Engineer: The target is a YbhB/YbcL family Raf kinase inhibitor-like protein, and its site mixes aromatic and aliphatic side chains with charged groups and exposed loop backbone. How does a small helical binder cover the greasy parts while satisfying the polar ones? We have a 63-residue minibinder to work from.

Target sequence: MGIGGCVFQEQPEELSETSKTPMEISSSAFDHEGEIPAIYACDGVSPPLKFSNIPENTKSLVLIMDDPDARELAGYTWVHWLVWNISPSTKGIEEGSVPVDAREGRNGMGTIGYQGPCPPVGRTHRYFFKLYALDIMLDLPEGATKKQLEDAMEGHVLAEAELIGLYSRSGHNVIIL

Starting binder: MTIEEMIEEFLREVEGEDLSPEELAANFFQKLEEKTGISKEIGEFSYDIAYAVNYYAKKLKSR

The predicted pose of the binder on its target:
């Protein structure tokens, strides 16, 4: 039981490639930290998303899309999309769709579902698509808020990943007054 | 009826409720859509309207 007997210097668990093959969220429509195409903005449809490396003991996935840069004007992070109870066998979300049996929450406009990026003209905002793997299914009704969703997730998160998209509205009809 | 008048009416209706800034704004947008049916044009000004709702809410609490 000496000093070098049964314990060798271990690395932080987060550094092992095989034990840390990270869950990932991506889009075929834009790269991480890339520009979100205008078709997904404002009144547009949701972008296509892909999920990979979902932990084997996952019972459901959660997607939270929000805009923290909205704090500058709205005074708080703006919720764009909430989706929970996504099947862990789901490889992603198709453009303009919601996974079968998943539920959607209220966005910053108080509507249920996706609200596209629509920042003030001339401002670029960061849109965070955050994916969470949970060890439970959530018992939340359609139209739950981000706070209610986060409270229900507390203590159940197995992994998380994020995709960041950028968007700025073009000034196609710039009016010079 | 102006947006300001609608905000003031809304805030009277929810007086005494413990609503977060996000809940106040989201609930106001739902009321606005119910009364007017307008949602697209508000999208461009949603952050400004959210700010205004919460500004007036704080002003009323300070009275």
């Amino acid at each position: 039981m000496g000093i070098g007997g049964c314990v060798f210097q271990e690395q932080p668990e987060e550094l092992s490639e095989t034990s840390k093959t990270p869950m990932e969220i991506s889009s075929s429509a834009f790269d991480h930290e890339g520009e979100i195409p205008a078709i997904y903005a404002c009144d547009g449809v949701s972008p296509p998303l892909k999920f990979s490396n979902i932990p084997e003991n996952t019972k459901s996935l959660v997607l939270i899309m929000d805009d923290p840069d909205a704090r500058e004007l709205a005074g708080y992070t703006w919720v764009h999309w909430l989706v929970w109870n996504i099947s862990p066998s789901t490889k992603g979300i198709e453009e303009g769709s919601v996974p079968v049996d998943a539920r959607e929450g209220r966005n910053g406009m108080g509507t249920i579902g996706y609200q596209g990026p629509c920042p003030p003209v001339g401002r670029t905002h960061r849109y965070f698509f955050k994916l969470y793997a949970l060890d439970i299914m959530l018992d939340l009704p359609e139209g739950a808020t981000k706070k209610q969703l986060e409270d229900a997730m507390e203590g159940h998160v197995l992994a998380e990943a994020e995709l960041i998209g950028l968007y700025s509205r073009s000034g196609h009809n710039v009016i010079i007054l | 009826m102006t947006i300001e008048e609608m905000i003031e009416e809304f805030l009277r209706e929810v007086e005494g409720e413990d609503l977060s800034p996000e809940e106040l704004a989201a609930n106001f947008f739902q009321k606005l859509e119910e009364k007017t049916g307008i949602s697209k044009e508000i999208g461009e000004f949603s952050y400004d309207i959210a700010y205004a709702v919460n500004y007036y809410a704080k002003k009323l609490k300070s009275r």

Analyst: Its second and third helices face the site. Every structure and outcome here is a model's prediction, with no binding measurements behind it. Each candidate is compared with the template, the best design so far.

Engineer: What does E22F, in the binder's second helix, do?

Analyst: It is predicted to bind worse. E22 rests against the target's Y76, and with phenylalanine the model finds no reliable placement for the binder. An aromatic partner for tyrosine sounds reasonable, but a rigid ring may fit less easily than flexible, polar glutamate.

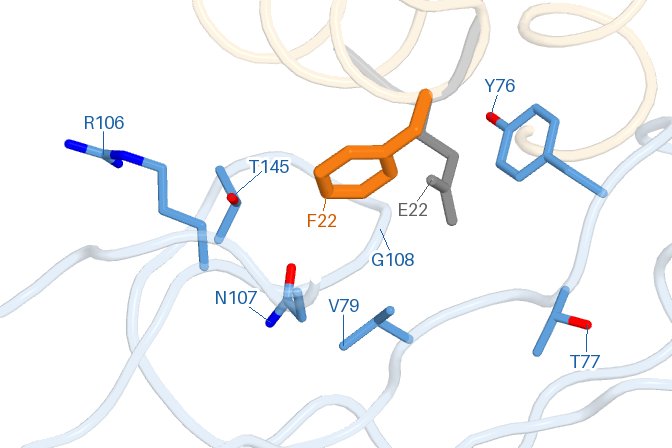
E22F laid onto the template's pose near target Y76 and V79, with the old side chain gray, the new one orange and target residues blue. In every panel, a dashed line is a polar contact in that particular model; some don't hold up in repeat predictions, and the text doesn't count them.

Engineer: And A25K, a turn along that helix?

Analyst: Predicted affinity decreases sharply. A25 only grazes target Y76, and the lysine candidate has no dependable pose. Light contact need not mean spare room, and a long, charged side chain probably suits this spot poorly.

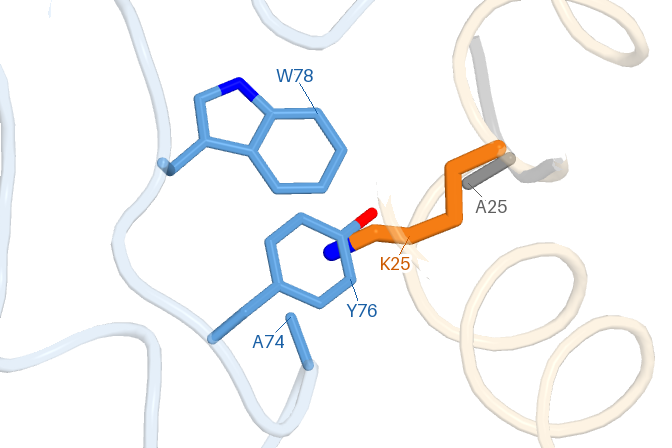
A25K laid onto the template's pose beside target A74, Y76 and W78.

Engineer: What about E44D, in the third helix?

Analyst: The modelled interaction gets weaker. E44 lies against target R169 and forms a salt bridge with it, whereas aspartate leaves the docking uncertain. The charge is the same but the chain is one methylene shorter, so reach may matter.

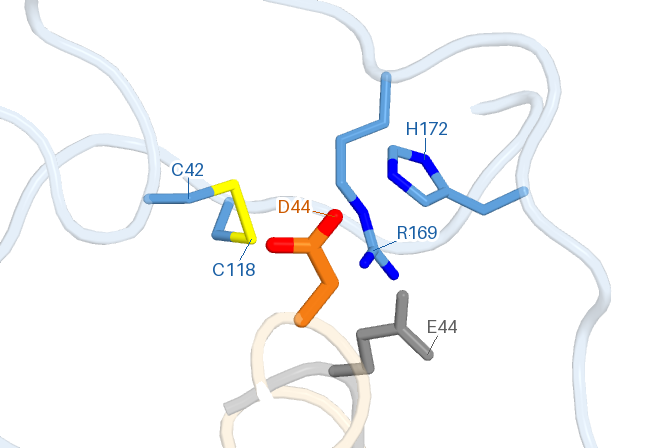
E44D with target C42, C118, R169 and H172.

Engineer: How does F29N fare, back in the second helix?

Analyst: It is a poorer predicted binder. F29 sits against target W78 and M109, both good partners for a hydrophobic ring. Small, polar asparagine presumably cannot cover them, and no convincing complex emerges.

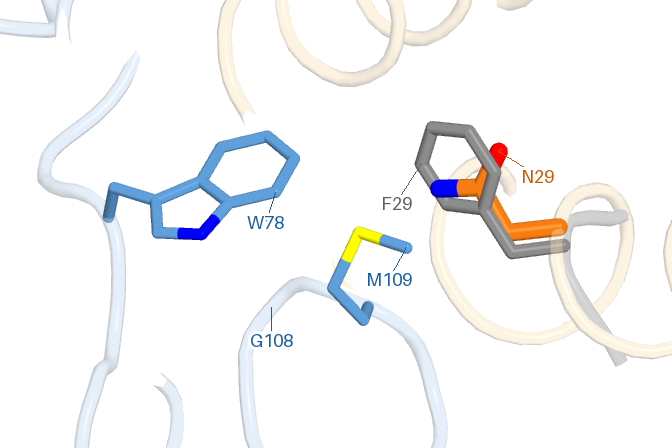
F29N with target W78, G108 and M109.

Engineer: What happens with A50L, in the third helix?

Analyst: It is much less likely to bind, by the model. A50 nestles against target Y76 and W78, while the leucine version cannot be placed with confidence. Leucine is suitably hydrophobic, but its bulk may push the helix off those rings.

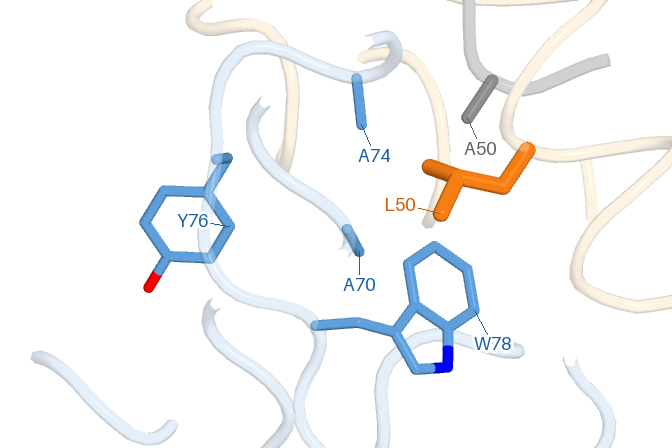
A50L with target A70, A74, Y76 and W78.

Engineer: And Y47M, on the same helix?

Analyst: Predicted affinity is about unchanged, so the template stays. Y47 hydrogen-bonds to target D67 and fits among A70, L73, A74, W78, P120 and H125. Methionine instead meets W78, M109, Q115 and C118, and the binder shifts.

Binder Q30 loses its backbone hydrogen bonds to target M109 and G110, along with its packing against G110. In exchange, binder D48 forms a salt bridge with target R169, and binder E4 and F45 reach target I175 and V174, respectively. These gains may offset the losses.

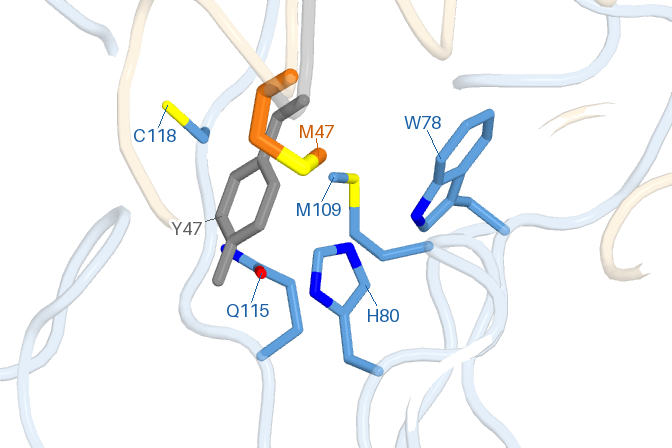
Y47M, with the old binder laid onto the new pose, near target W78, H80, M109, Q115 and C118.

Engineer: What does K31Y do, in the second helix?

Analyst: The modelled interaction gets much stronger, and this candidate becomes the template. Neither lysine nor tyrosine keeps a steady contact with the target, so direct contacts do not explain it. Tyrosine might help the binder's own helices settle together, but that is conjecture.

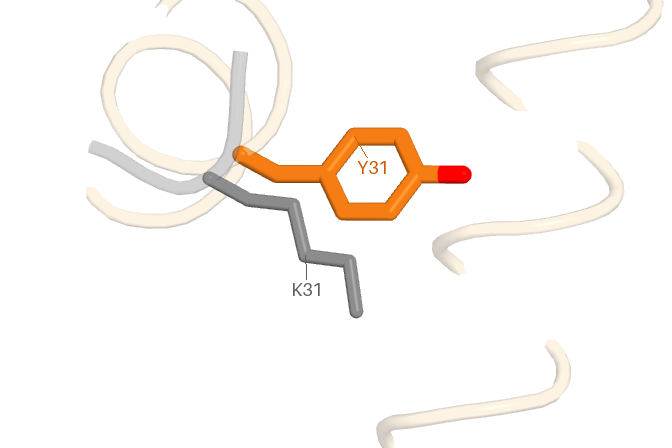
K31Y, with no target residue close enough to be drawn.

Engineer: With Y31 carried forward, how does E23R fare on that helix?

Analyst: It is predicted to bind far worse. Neither side chain touches the target consistently, but the template's hydrogen bond from binder N27 to target R106 disappears. Reversing the charge near that arginine may repel it, disturbing a neighbour's interaction.

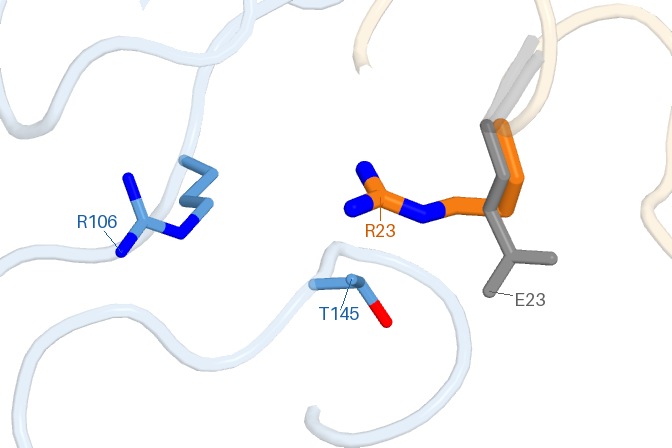
E23R with target R106 and T145.

Engineer: What does A50L do on this template?

Analyst: Predicted affinity drops steeply again. Here A50 rests against target W78, and leucine once more leaves the pose unresolved. The same result on both backgrounds supports the idea of a tight space.

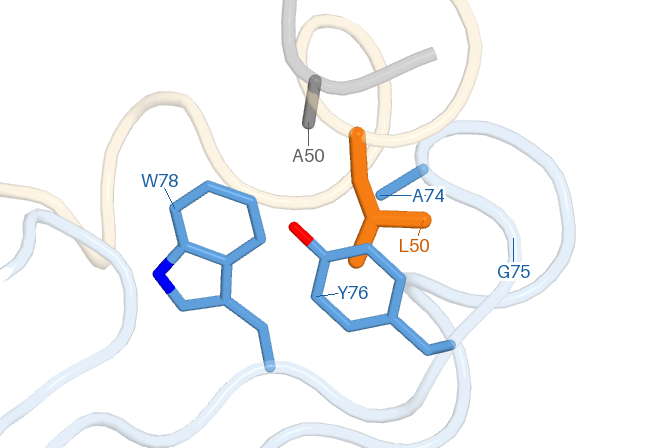
A50L laid onto the template's pose near target A74, G75, Y76 and W78.

Engineer: And E22V?

Analyst: It is a much poorer predicted binder. Glutamate's contact with target Y76 gives way to an uncertain docking. Valine is far smaller than phenylalanine, so excess bulk alone cannot account for both results.

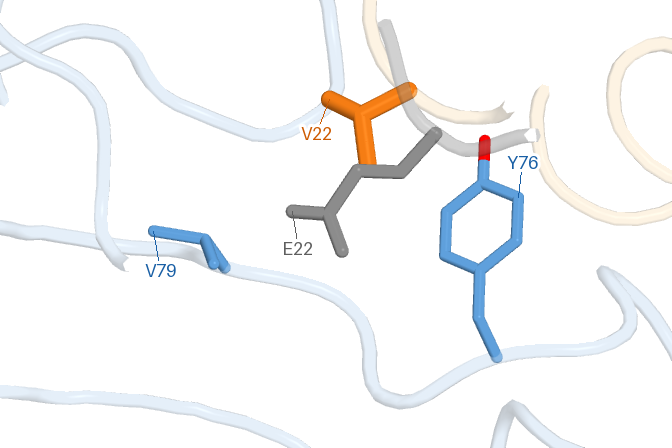
E22V with target Y76 and V79.

Engineer: What about E22I?

Analyst: The modelled interaction gets far weaker, again with no trustworthy pose to replace the one holding E22 against target Y76. Valine and isoleucine branch close to the backbone, which helices tend to dislike. Phenylalanine does not, so the simpler shared explanation is loss of glutamate's charge and flexibility.

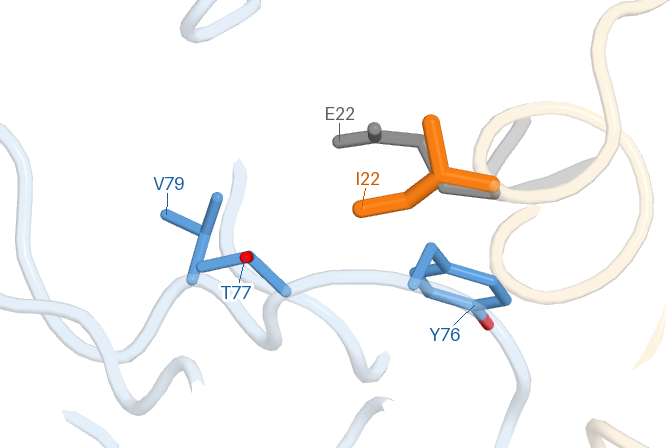
E22I laid onto the template's pose near target Y76, T77 and V79.

Engineer: How does G43M fare, in the third helix?

Analyst: It is predicted to bind better, and joins Y31 in the template. Glycine only brushes target C118, whereas methionine lies against target C42, D43 and C118. Its flexible, sulfur-containing chain suits cysteine neighbours and plausibly fills empty space. Replacing glycine may also steady the helix.

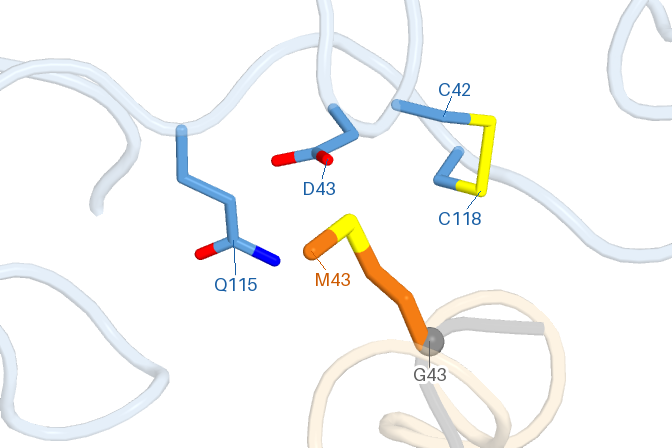
G43M with target C42, D43, Q115 and C118.

Engineer: What does P21L do, at the start of the second helix?

Analyst: Predicted affinity decreases. P21 sits against target Y76, but leucine hardly reaches it despite being larger. Proline's compact ring often stacks well on aromatic rings and suits a helix's first turn, so either role could be lost.

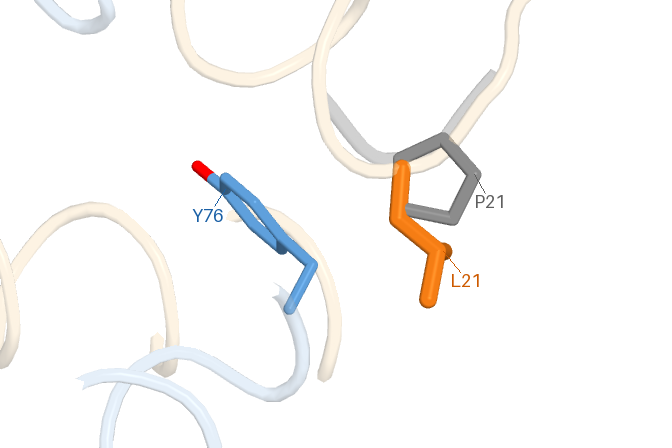
P21L beside target Y76.

Engineer: And Y47N?

Analyst: It is far less likely to bind, by the model. In this template Y47 hydrogen-bonds to target D67 and H80, with its ring held in the pocket that includes L73, W78 and P120. Asparagine gives no reliable complex. It can form hydrogen bonds, but is probably too short to reach those partners or fill the pocket.

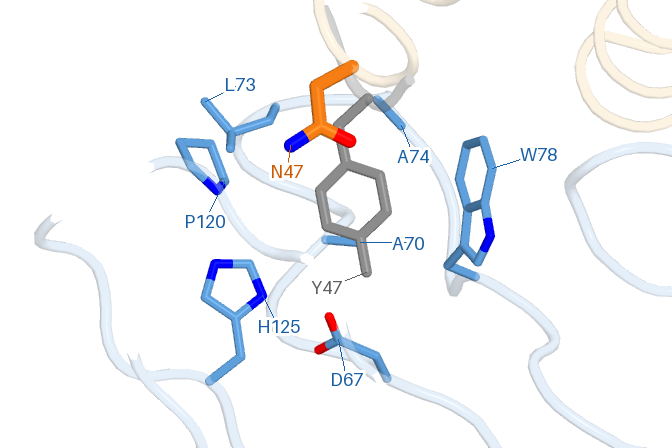
Y47N laid onto the template's pose among target D67, A70, L73, A74, W78, P120 and H125.

Engineer: What about Y47R?

Analyst: It is a poorer predicted binder. Arginine forms a salt bridge with target D67, hydrogen-bonds to H80 and still touches L73, W78 and P120. However, tyrosine's contacts with A70, A74 and H125 are gone. The new charge pair apparently does not repay the thinner packing and the cost of burying a charge.

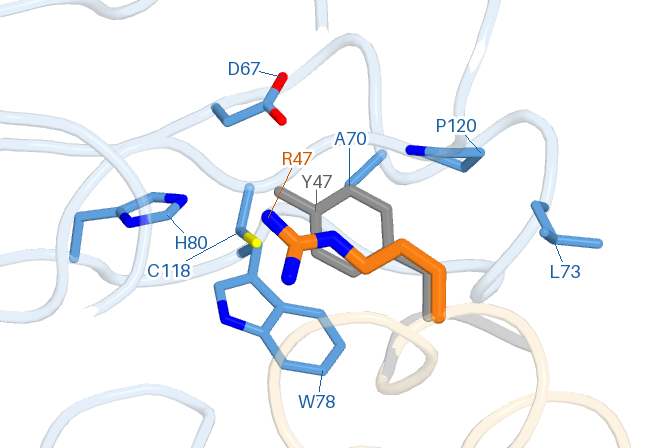
Y47R among target D67, A70, L73, W78, H80, C118 and P120.

Engineer: How does P21K fare?

Analyst: It is predicted to bind much worse. Proline's contact with target Y76 gives way to a complex the model cannot settle on. With both leucine and lysine falling short, proline's ring shape or backbone constraint seems to matter more than polarity alone.

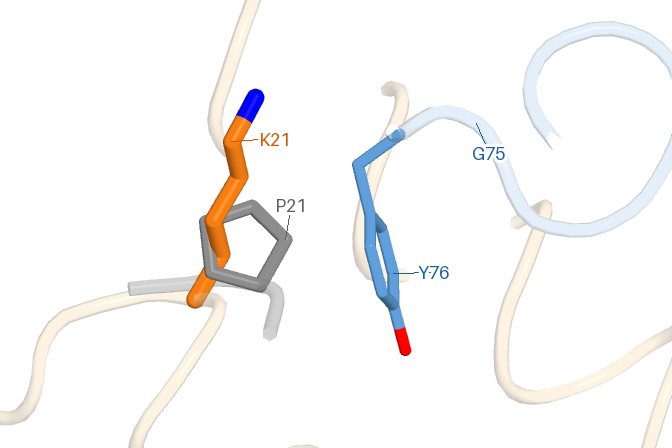
P21K laid onto the template's pose beside target G75 and Y76.

Engineer: Which design comes out best overall?

Analyst: The one carrying K31Y and G43M. It is a far better predicted binder than the start, and its interface is modelled with confidence.

Final binder: MTIEEMIEEFLREVEGEDLSPEELAANFFQYLEEKTGISKEIMEFSYDIAYAVNYYAKKLKSR

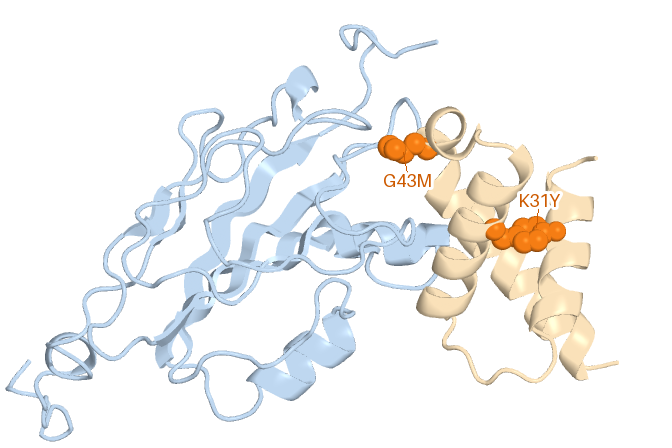
The final complex, with the target pale blue, the binder pale orange and the side chains changed by K31Y and G43M as orange spheres.

Engineer: So what does this target want from a binder?

Analyst: The predictions favor hydrophobic cover for target W78, supplied by binder F29 and Y47, with small S46 and A50 alongside. Y47 combines a pocket-filling ring with a hydroxyl for target D67 and H80. Methionine there is comparable on the starting background, but in a shifted pose. Binder M43 adds packing at target C42 and C118, while P21 and E22 suit target Y76.

Among polar contacts, they favor the full reach of binder E44 to target R169, and the best design has hydrogen bonds from binder N27 to target R106 and from binder Q30 to the backbone of target M109. They also favor binder Y31, for reasons the contacts leave open.

On the binder, they argue against extra bulk at 25 and 50, hydrophobic replacements at 22, arginine at 23 or 47, asparagine at 29 or 47, a shorter acid at 44, and leucine or lysine in place of P21.